# Fitting a helical minibinder to a Cobetia cysteine-rich protein

A phenylalanine on one of the target's strands offers a binder an aromatic surface, in a site that also holds a leucine and several acidic side chains. The target is a CPXCG motif-containing cysteine-rich protein from an unclassified Cobetia, or possibly one domain of it, and the binder is a helical miniprotein of 85 residues.

Target sequence: MEDKQERAVNEALHEAEINCPYCDTPFTVFLDLDEGSLTNIIDCERCCQPIQVRQQVDPVSGELEGLDIGQDDDVL

Starting binder: HNNAILQLNAILRSVSPGQRKKVIKVIKYIKRILKKRKVLLFEKIIAREVIKRVKRRAPDISERIIRRIIRLIIIILIRRAARRQ

Backbone model:
């Protein structure tokens, strides 16, 4: 019982590094994979431009399947 | 608009570049402490104890920032625990 809980809890607050699509600076973001597949807007830590961060999460395993980065006006 | 994970990432943007690596380590440390506990996660006594532990490891991170991080992580973990019911 507790063993399966450890795997699921490890997916909360998932650390990821992304590159800003405007200024190319790499920076760390935290993802909440329990929220499932969704798109968030995060400002770049250097140029302050809004970045679309789309997380794709497998609904069965809860694992991160993909991470798409785009400018504010991109269609992800 | 302002959910817990977005606010946590905004804290990382708001601190100085020299402090970001420390704050990332603080976030991971608080997550580890809170995951080990089976108690109700918004007890004031638990928050005070966690603040003391964090200040020993990172004395230059303000208590206000630490407190904000604790609340956000608790919100995230409570949502996960509620879903597990």
């Amino acid at each position: 019982m507790e063993d399966k809980q450890e795997r699921a809890v490890n997916e909360a607050l998932h650390e990821a590094e992304i590159n800003c699509p405007y200024c190319d600076t790499p920076f760390t973001v935290f993802l909440d994979l329990d929220e499932g597949s969704l798109t968030n807007i995060i400002d770049c830590e250097r140029c302050c431009q809004p970045i679309q961060v789309r997380q794709q999460v497998d609904p069965v395993s809860g694992e991160l399947e993909g991470l798409d980065i785009g400018q504010d006006d991109d269609v992800l | 608009h302002n959910n817990a994970i977005l606010q946590l990432n905004a804290i990382l943007r708001s601190v100085s570049p020299g402090q970001r690596k420390k704050v990332i380590k603080v976030i991971k440390y608080i997550k580890r402490i809170l995951k080990k506990r089976k108690v109700l996660l918004f007890e004031k006594i638990i928050a005070r104890e966690v603040i003391k532990r964090v200040k020993r490891r990172a004395p230059d991170i303000s208590e206000r920032i630490i407190r904000r991080i604790i609340r956000l992580i608790i919100i995230i973990l409570i949502r996960r625990a509620a879903r597990r019911q």

Every structure and every change in binding described here is computed, not measured. Each mutant is made from the best design so far, the baseline, and compared with it. Swaps always refer to the binder, and target residues are identified as such.

## 1. R20L and R80K

The predicted consequence of R20L with R80K is weakened binding. In the baseline, R20 on helix 2 forms a salt bridge with target E45. R80 on helix 4 pairs with target D34, rests against target A12 and hydrogen-bonds to the backbone of target A8.

The mutant cannot be placed reliably on the target, so its contacts are unknown. Leucine has no charge and lysine offers fewer hydrogen bonds than arginine, so either swap could be responsible. Neither is kept.

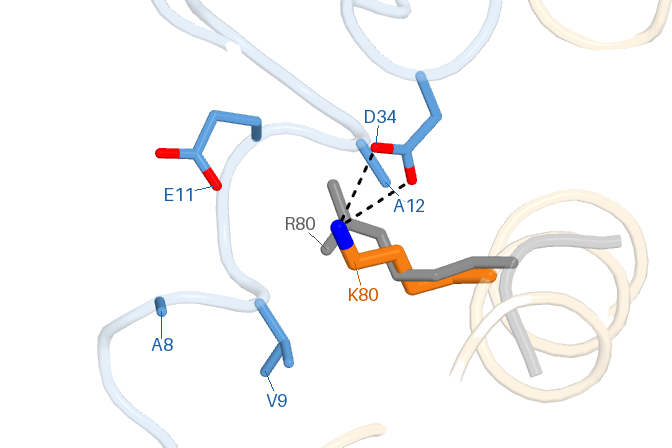
R80K near target A8, A12 and D34, with the old side chain in gray, the new one in orange and target residues in blue. In every panel, a dashed line is a polar contact in that particular model; the description keeps to bonds found in a majority of the models.

## 2. K38R

For K38R, predicted binding is steady. This loop position has no lasting contact with the target as either lysine or arginine, and the positive charge is conserved, which probably explains the indifference. The baseline keeps K38.

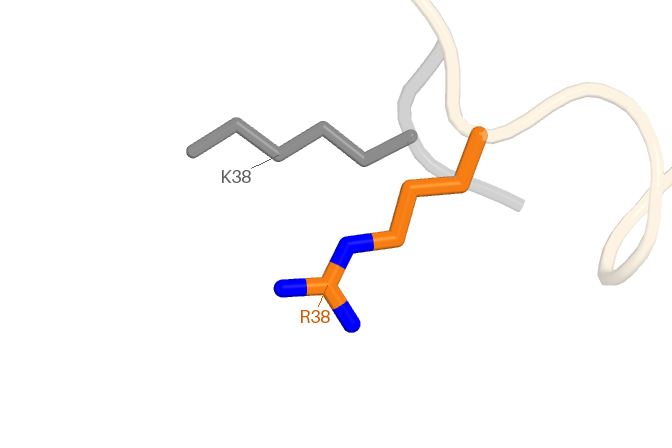
K38R, with no target residue near enough to draw.

## 3. I5K and I73L

In the model, I5K with I73L appears to compromise binding severely. I5 on helix 1 lies against target F30, L31 and D32, while I73 on helix 4 meets target L13. No dependable bound arrangement emerges for the mutant.

Placing a charge against hydrophobic side chains looks like the likelier cost, but the altered branching at position 73 may contribute. Both swaps are dropped.

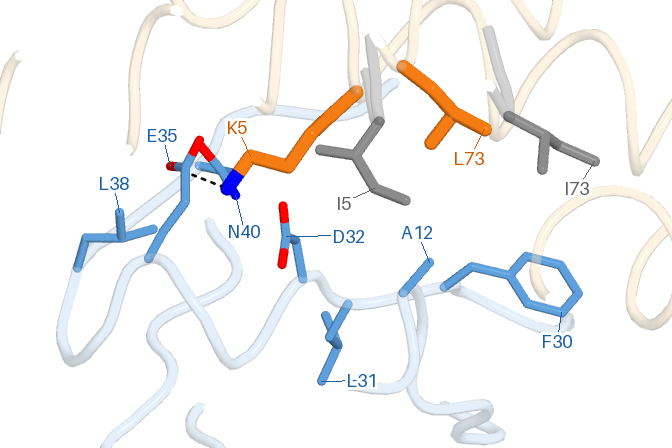
I5K and I73L, with target residues including A12, F30, L31 and D32.

## 4. L77F

The computed consequence of L77F is strengthened binding. L77 on helix 4 makes no consistent contact, whereas phenylalanine reaches target A12. The larger ring plausibly spans a gap and covers the alanine's small nonpolar side chain. L77F joins the baseline.

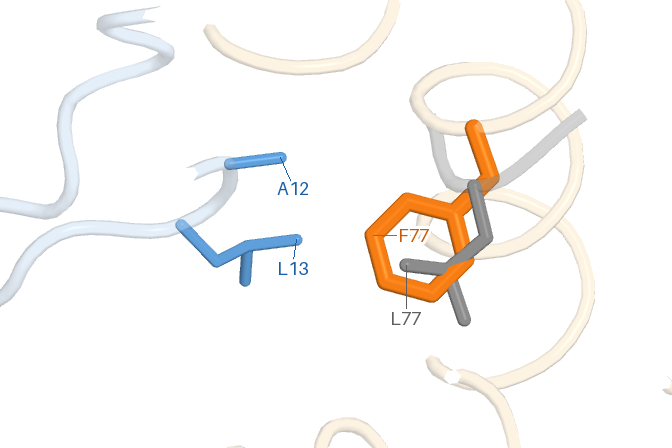
L77F beside target A12 and L13.

## 5. K28Y

For K28Y, predicted binding is much lower. K28 on helix 2 lies along target E15 and forms a salt bridge with it. With tyrosine there, the binder's position on the target becomes uncertain. A bulky, neutral ring cannot replace the ion pair and may also crowd the target's strand. K28 stays.

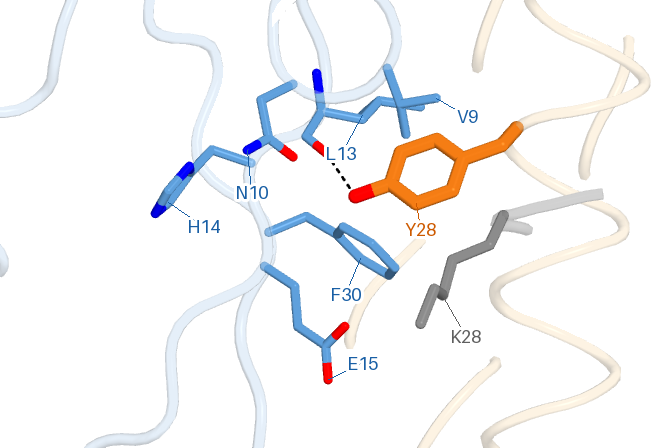
K28Y, with target residues including L13, E15 and F30.

## 6. R79F

By the calculation, R79F appears to compromise binding. Neither side chain at this helix 4 position holds a contact with the target, so the contacts do not explain the loss. One possibility is that the arginine adds longer-range attraction to an acidic partner. The baseline retains R79.

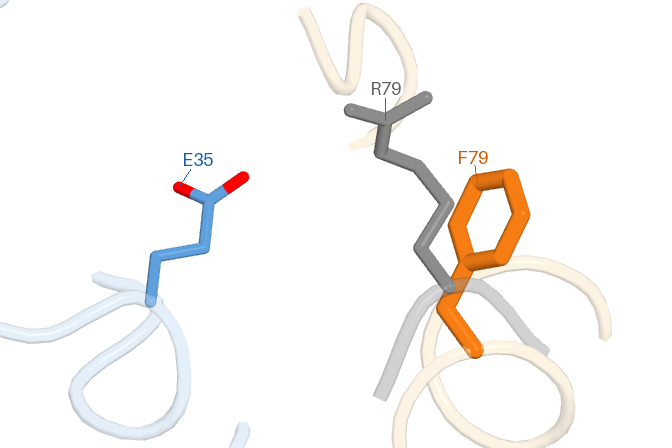
R79F and target E35.

## 7. I27V

The modelled consequence of I27V is weakened binding. Both residues touch target F30 from helix 2, but valine is one carbon smaller and presumably fills the space beside the ring less snugly. A contact can survive a swap and still lose quality. I27 remains.

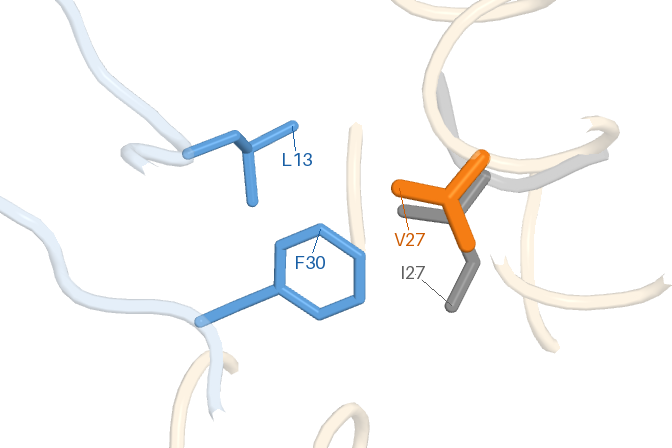
I27V next to target L13 and F30.

## 8. K31A

For K31A, predicted binding is much higher. K31 on helix 2 leans on target L13 and hydrogen-bonds to its backbone. Alanine gives up that bond but still touches the leucine. Elsewhere, binder R80 gains a hydrogen bond to the backbone of target A12 and a salt bridge with target D32.

A reasonable reading is that removing a long, charged side chain lets this target loop settle better against the binder, more than repaying the lost bond. K31A is carried forward alongside L77F.

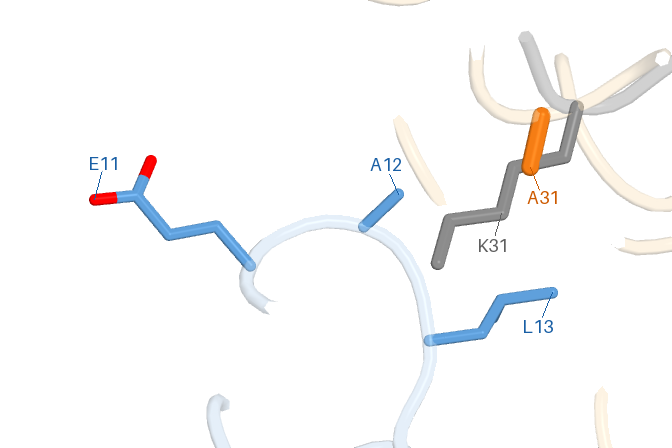
K31A beside target E11, A12 and L13.

## 9. K35A and I75L

In the prediction, K35A with I75L appears to be neutral. Position 35 on helix 2 only grazes target E11 before and after, and position 75 on helix 4 has no regular partner in either form. Binder R80 picks up a hydrogen bond to the backbone of target N10, without an evident net benefit. Neither swap is adopted.

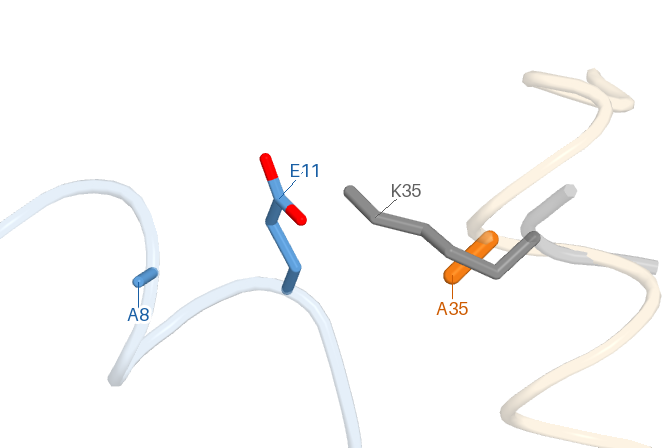
K35A with target A8 and E11.

## 10. R20K and R80Y

The predicted consequence of R20K with R80Y is greatly weakened binding. Lysine at position 20 preserves the salt bridge with target E45. Tyrosine at position 80 touches target A8 and D34, but loses the arginine's bond to the target A12 backbone and its pairing with target D32.

The interface shifts more widely too. Binder A31 and I76 come away from target L13, and I5 from target D32, while binder K35 now meets target E6 and V9, and F77 meets target V9. This pattern casts suspicion on R80Y, although neither swap is tested alone. Both arginines stay.

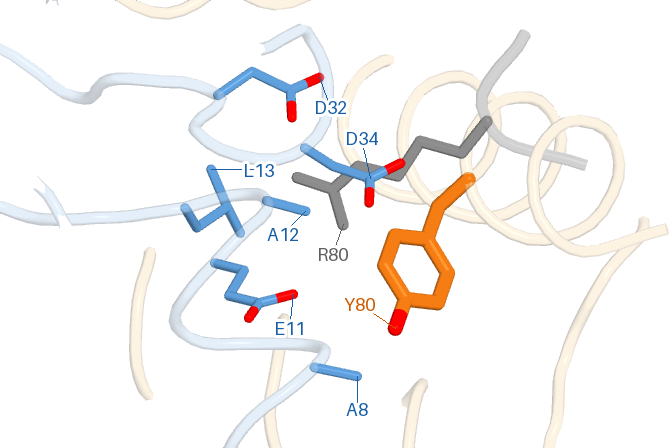
R80Y, with target residues including A8, A12, D32 and D34.

## 11. K22S

For K22S, computed binding is essentially unchanged. This helix 2 position does not engage the target with either side chain. Evidently, not every positive charge matters, even opposite an acidic target. The baseline keeps K22.

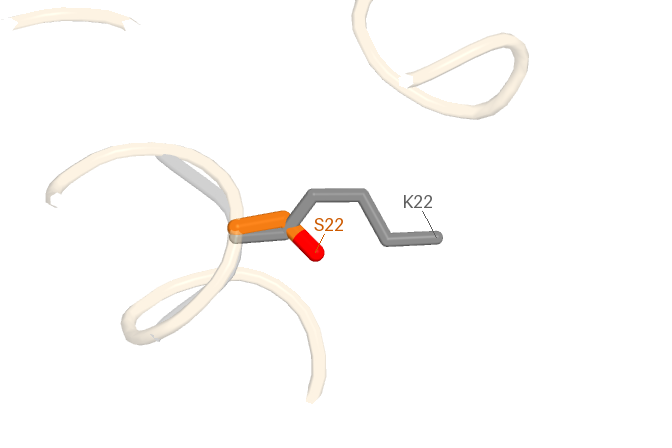
K22S, with no target residue within drawing distance.

## 12. L6F

As modelled, L6F appears to compromise binding. L6 on helix 1 rests on target N40, whereas phenylalanine meets target I41 instead. The ring may be too large for the leucine's niche, with its new contact a poor substitute. L6 is retained.

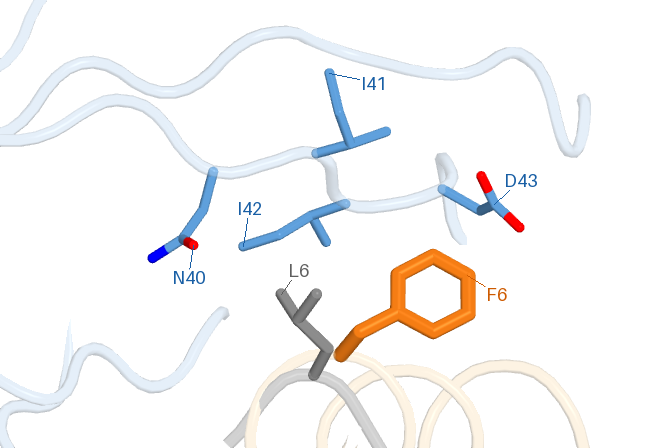
L6F alongside target N40, I41, I42 and D43.

## 13. R20N

The computed consequence of R20N is sharply weakened binding. Arginine lies against target E45 and forms a salt bridge with it, while the shorter, neutral asparagine manages only a hydrogen bond.

This single swap suggests that position 20 needs reach and positive charge. That fits the loss in mutant 1, which has leucine here, and the salt bridge that lysine preserves in mutant 10, though lysine is never shown to be an adequate replacement. R20 stays.

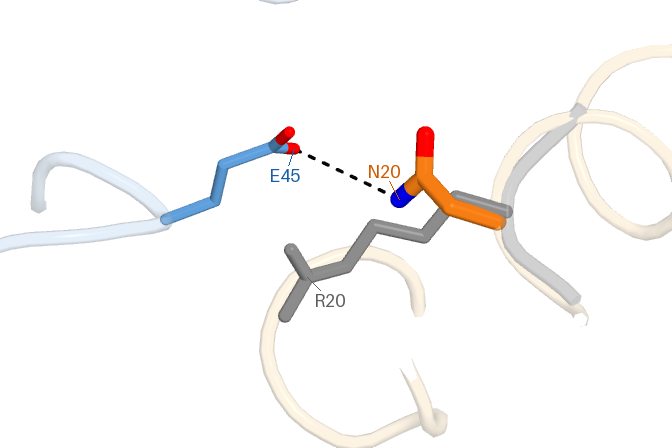
R20N and target E45.

## 14. H1S and E43D

For H1S with E43D, predicted binding is higher. Both positions lie in binder loops, and neither has a persistent target contact before or after. The contacts therefore leave the gain unexplained, and it cannot be assigned to one swap. Both enter the baseline, joining K31A and L77F.

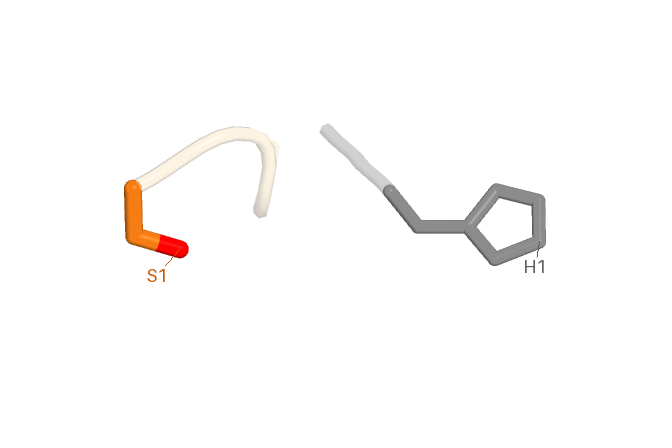
H1S, with the old binder laid onto the new pose and no target residue close enough to draw.

## 15. A47V

According to the model, A47V appears to be neutral. This helix 3 position stays out of the interface with either residue, and the binder seems to accommodate the extra bulk. The baseline keeps A47.

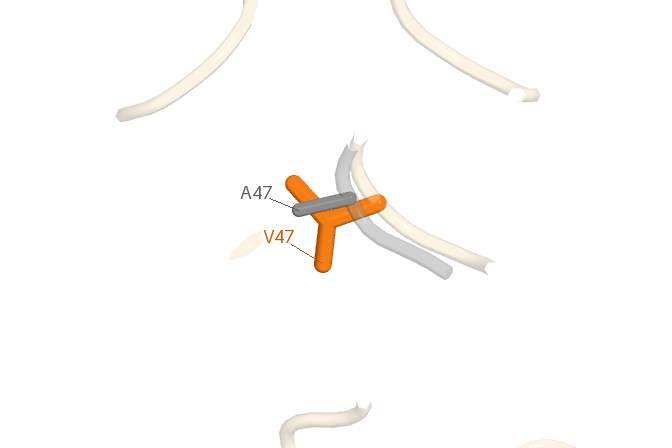
A47V, with no target residue near enough to show.

## 16. I5L and K35A

The predicted consequence of I5L with K35A is weakened binding. Leucine keeps the contacts of I5 with target F30, L31 and D32, though its shape differs. In this baseline, K35 hydrogen-bonds to the backbone of target N10 and lies against target A12. Alanine loses that bond and merely brushes target V9 and A12.

K35A is also part of the neutral mutant 9, but in that baseline the lysine is hardly engaged. The cost here could come from losing its newer contacts, from a poorer fit at position 5, or from both. Neither swap is kept.

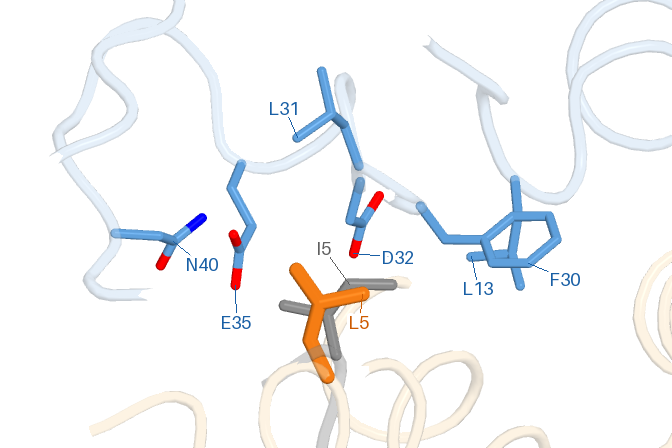
I5L, with target residues including F30, L31 and D32.

## The final design

The best design is mutant 14, which carries H1S, K31A, E43D and L77F. It is predicted to bind far better than the starting binder, and its interface is modelled with confidence.

Final binder: SNNAILQLNAILRSVSPGQRKKVIKVIKYIARILKKRKVLLFDKIIAREVIKRVKRRAPDISERIIRRIIRLIIIIFIRRAARRQ

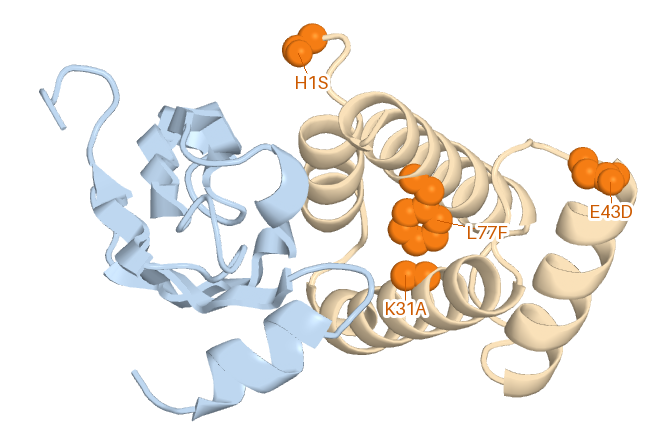
The whole final complex, with the target in pale blue, the binder in pale orange and side chains that differ from the start as orange spheres.

## What this target wants

The predictions favor a closely fitted hydrophobic center. Binder I5, L12, I24 and I27 gather around target F30, while binder N9 hydrogen-bonds to that residue's backbone and L6 rests on target N40. Binder A31, I73 and I76 cover target L13, with alanine much preferred to lysine at position 31. Phenylalanine is favored over leucine at position 77, although its contact with target A12 is not a steady feature of the final complex.

Around that center, the predictions favor long, positively charged side chains opposite the target's acids. R20 pairs with target E45 and K28 with target E15, and single swaps support the importance of both. R80 reaches target D32, D34 and the A12 backbone, and K35 the target N10 backbone, but each is changed only in double mutants. R13 pairs with target D43, R83 with target D32 and D34, and R84 with target D34, all untested by swaps.

The predictions argue against neutral replacements at positions 20 and 28, a smaller side chain at 27, and phenylalanine at 6 or 79. Less directly, they also caution against replacing I5 or R80.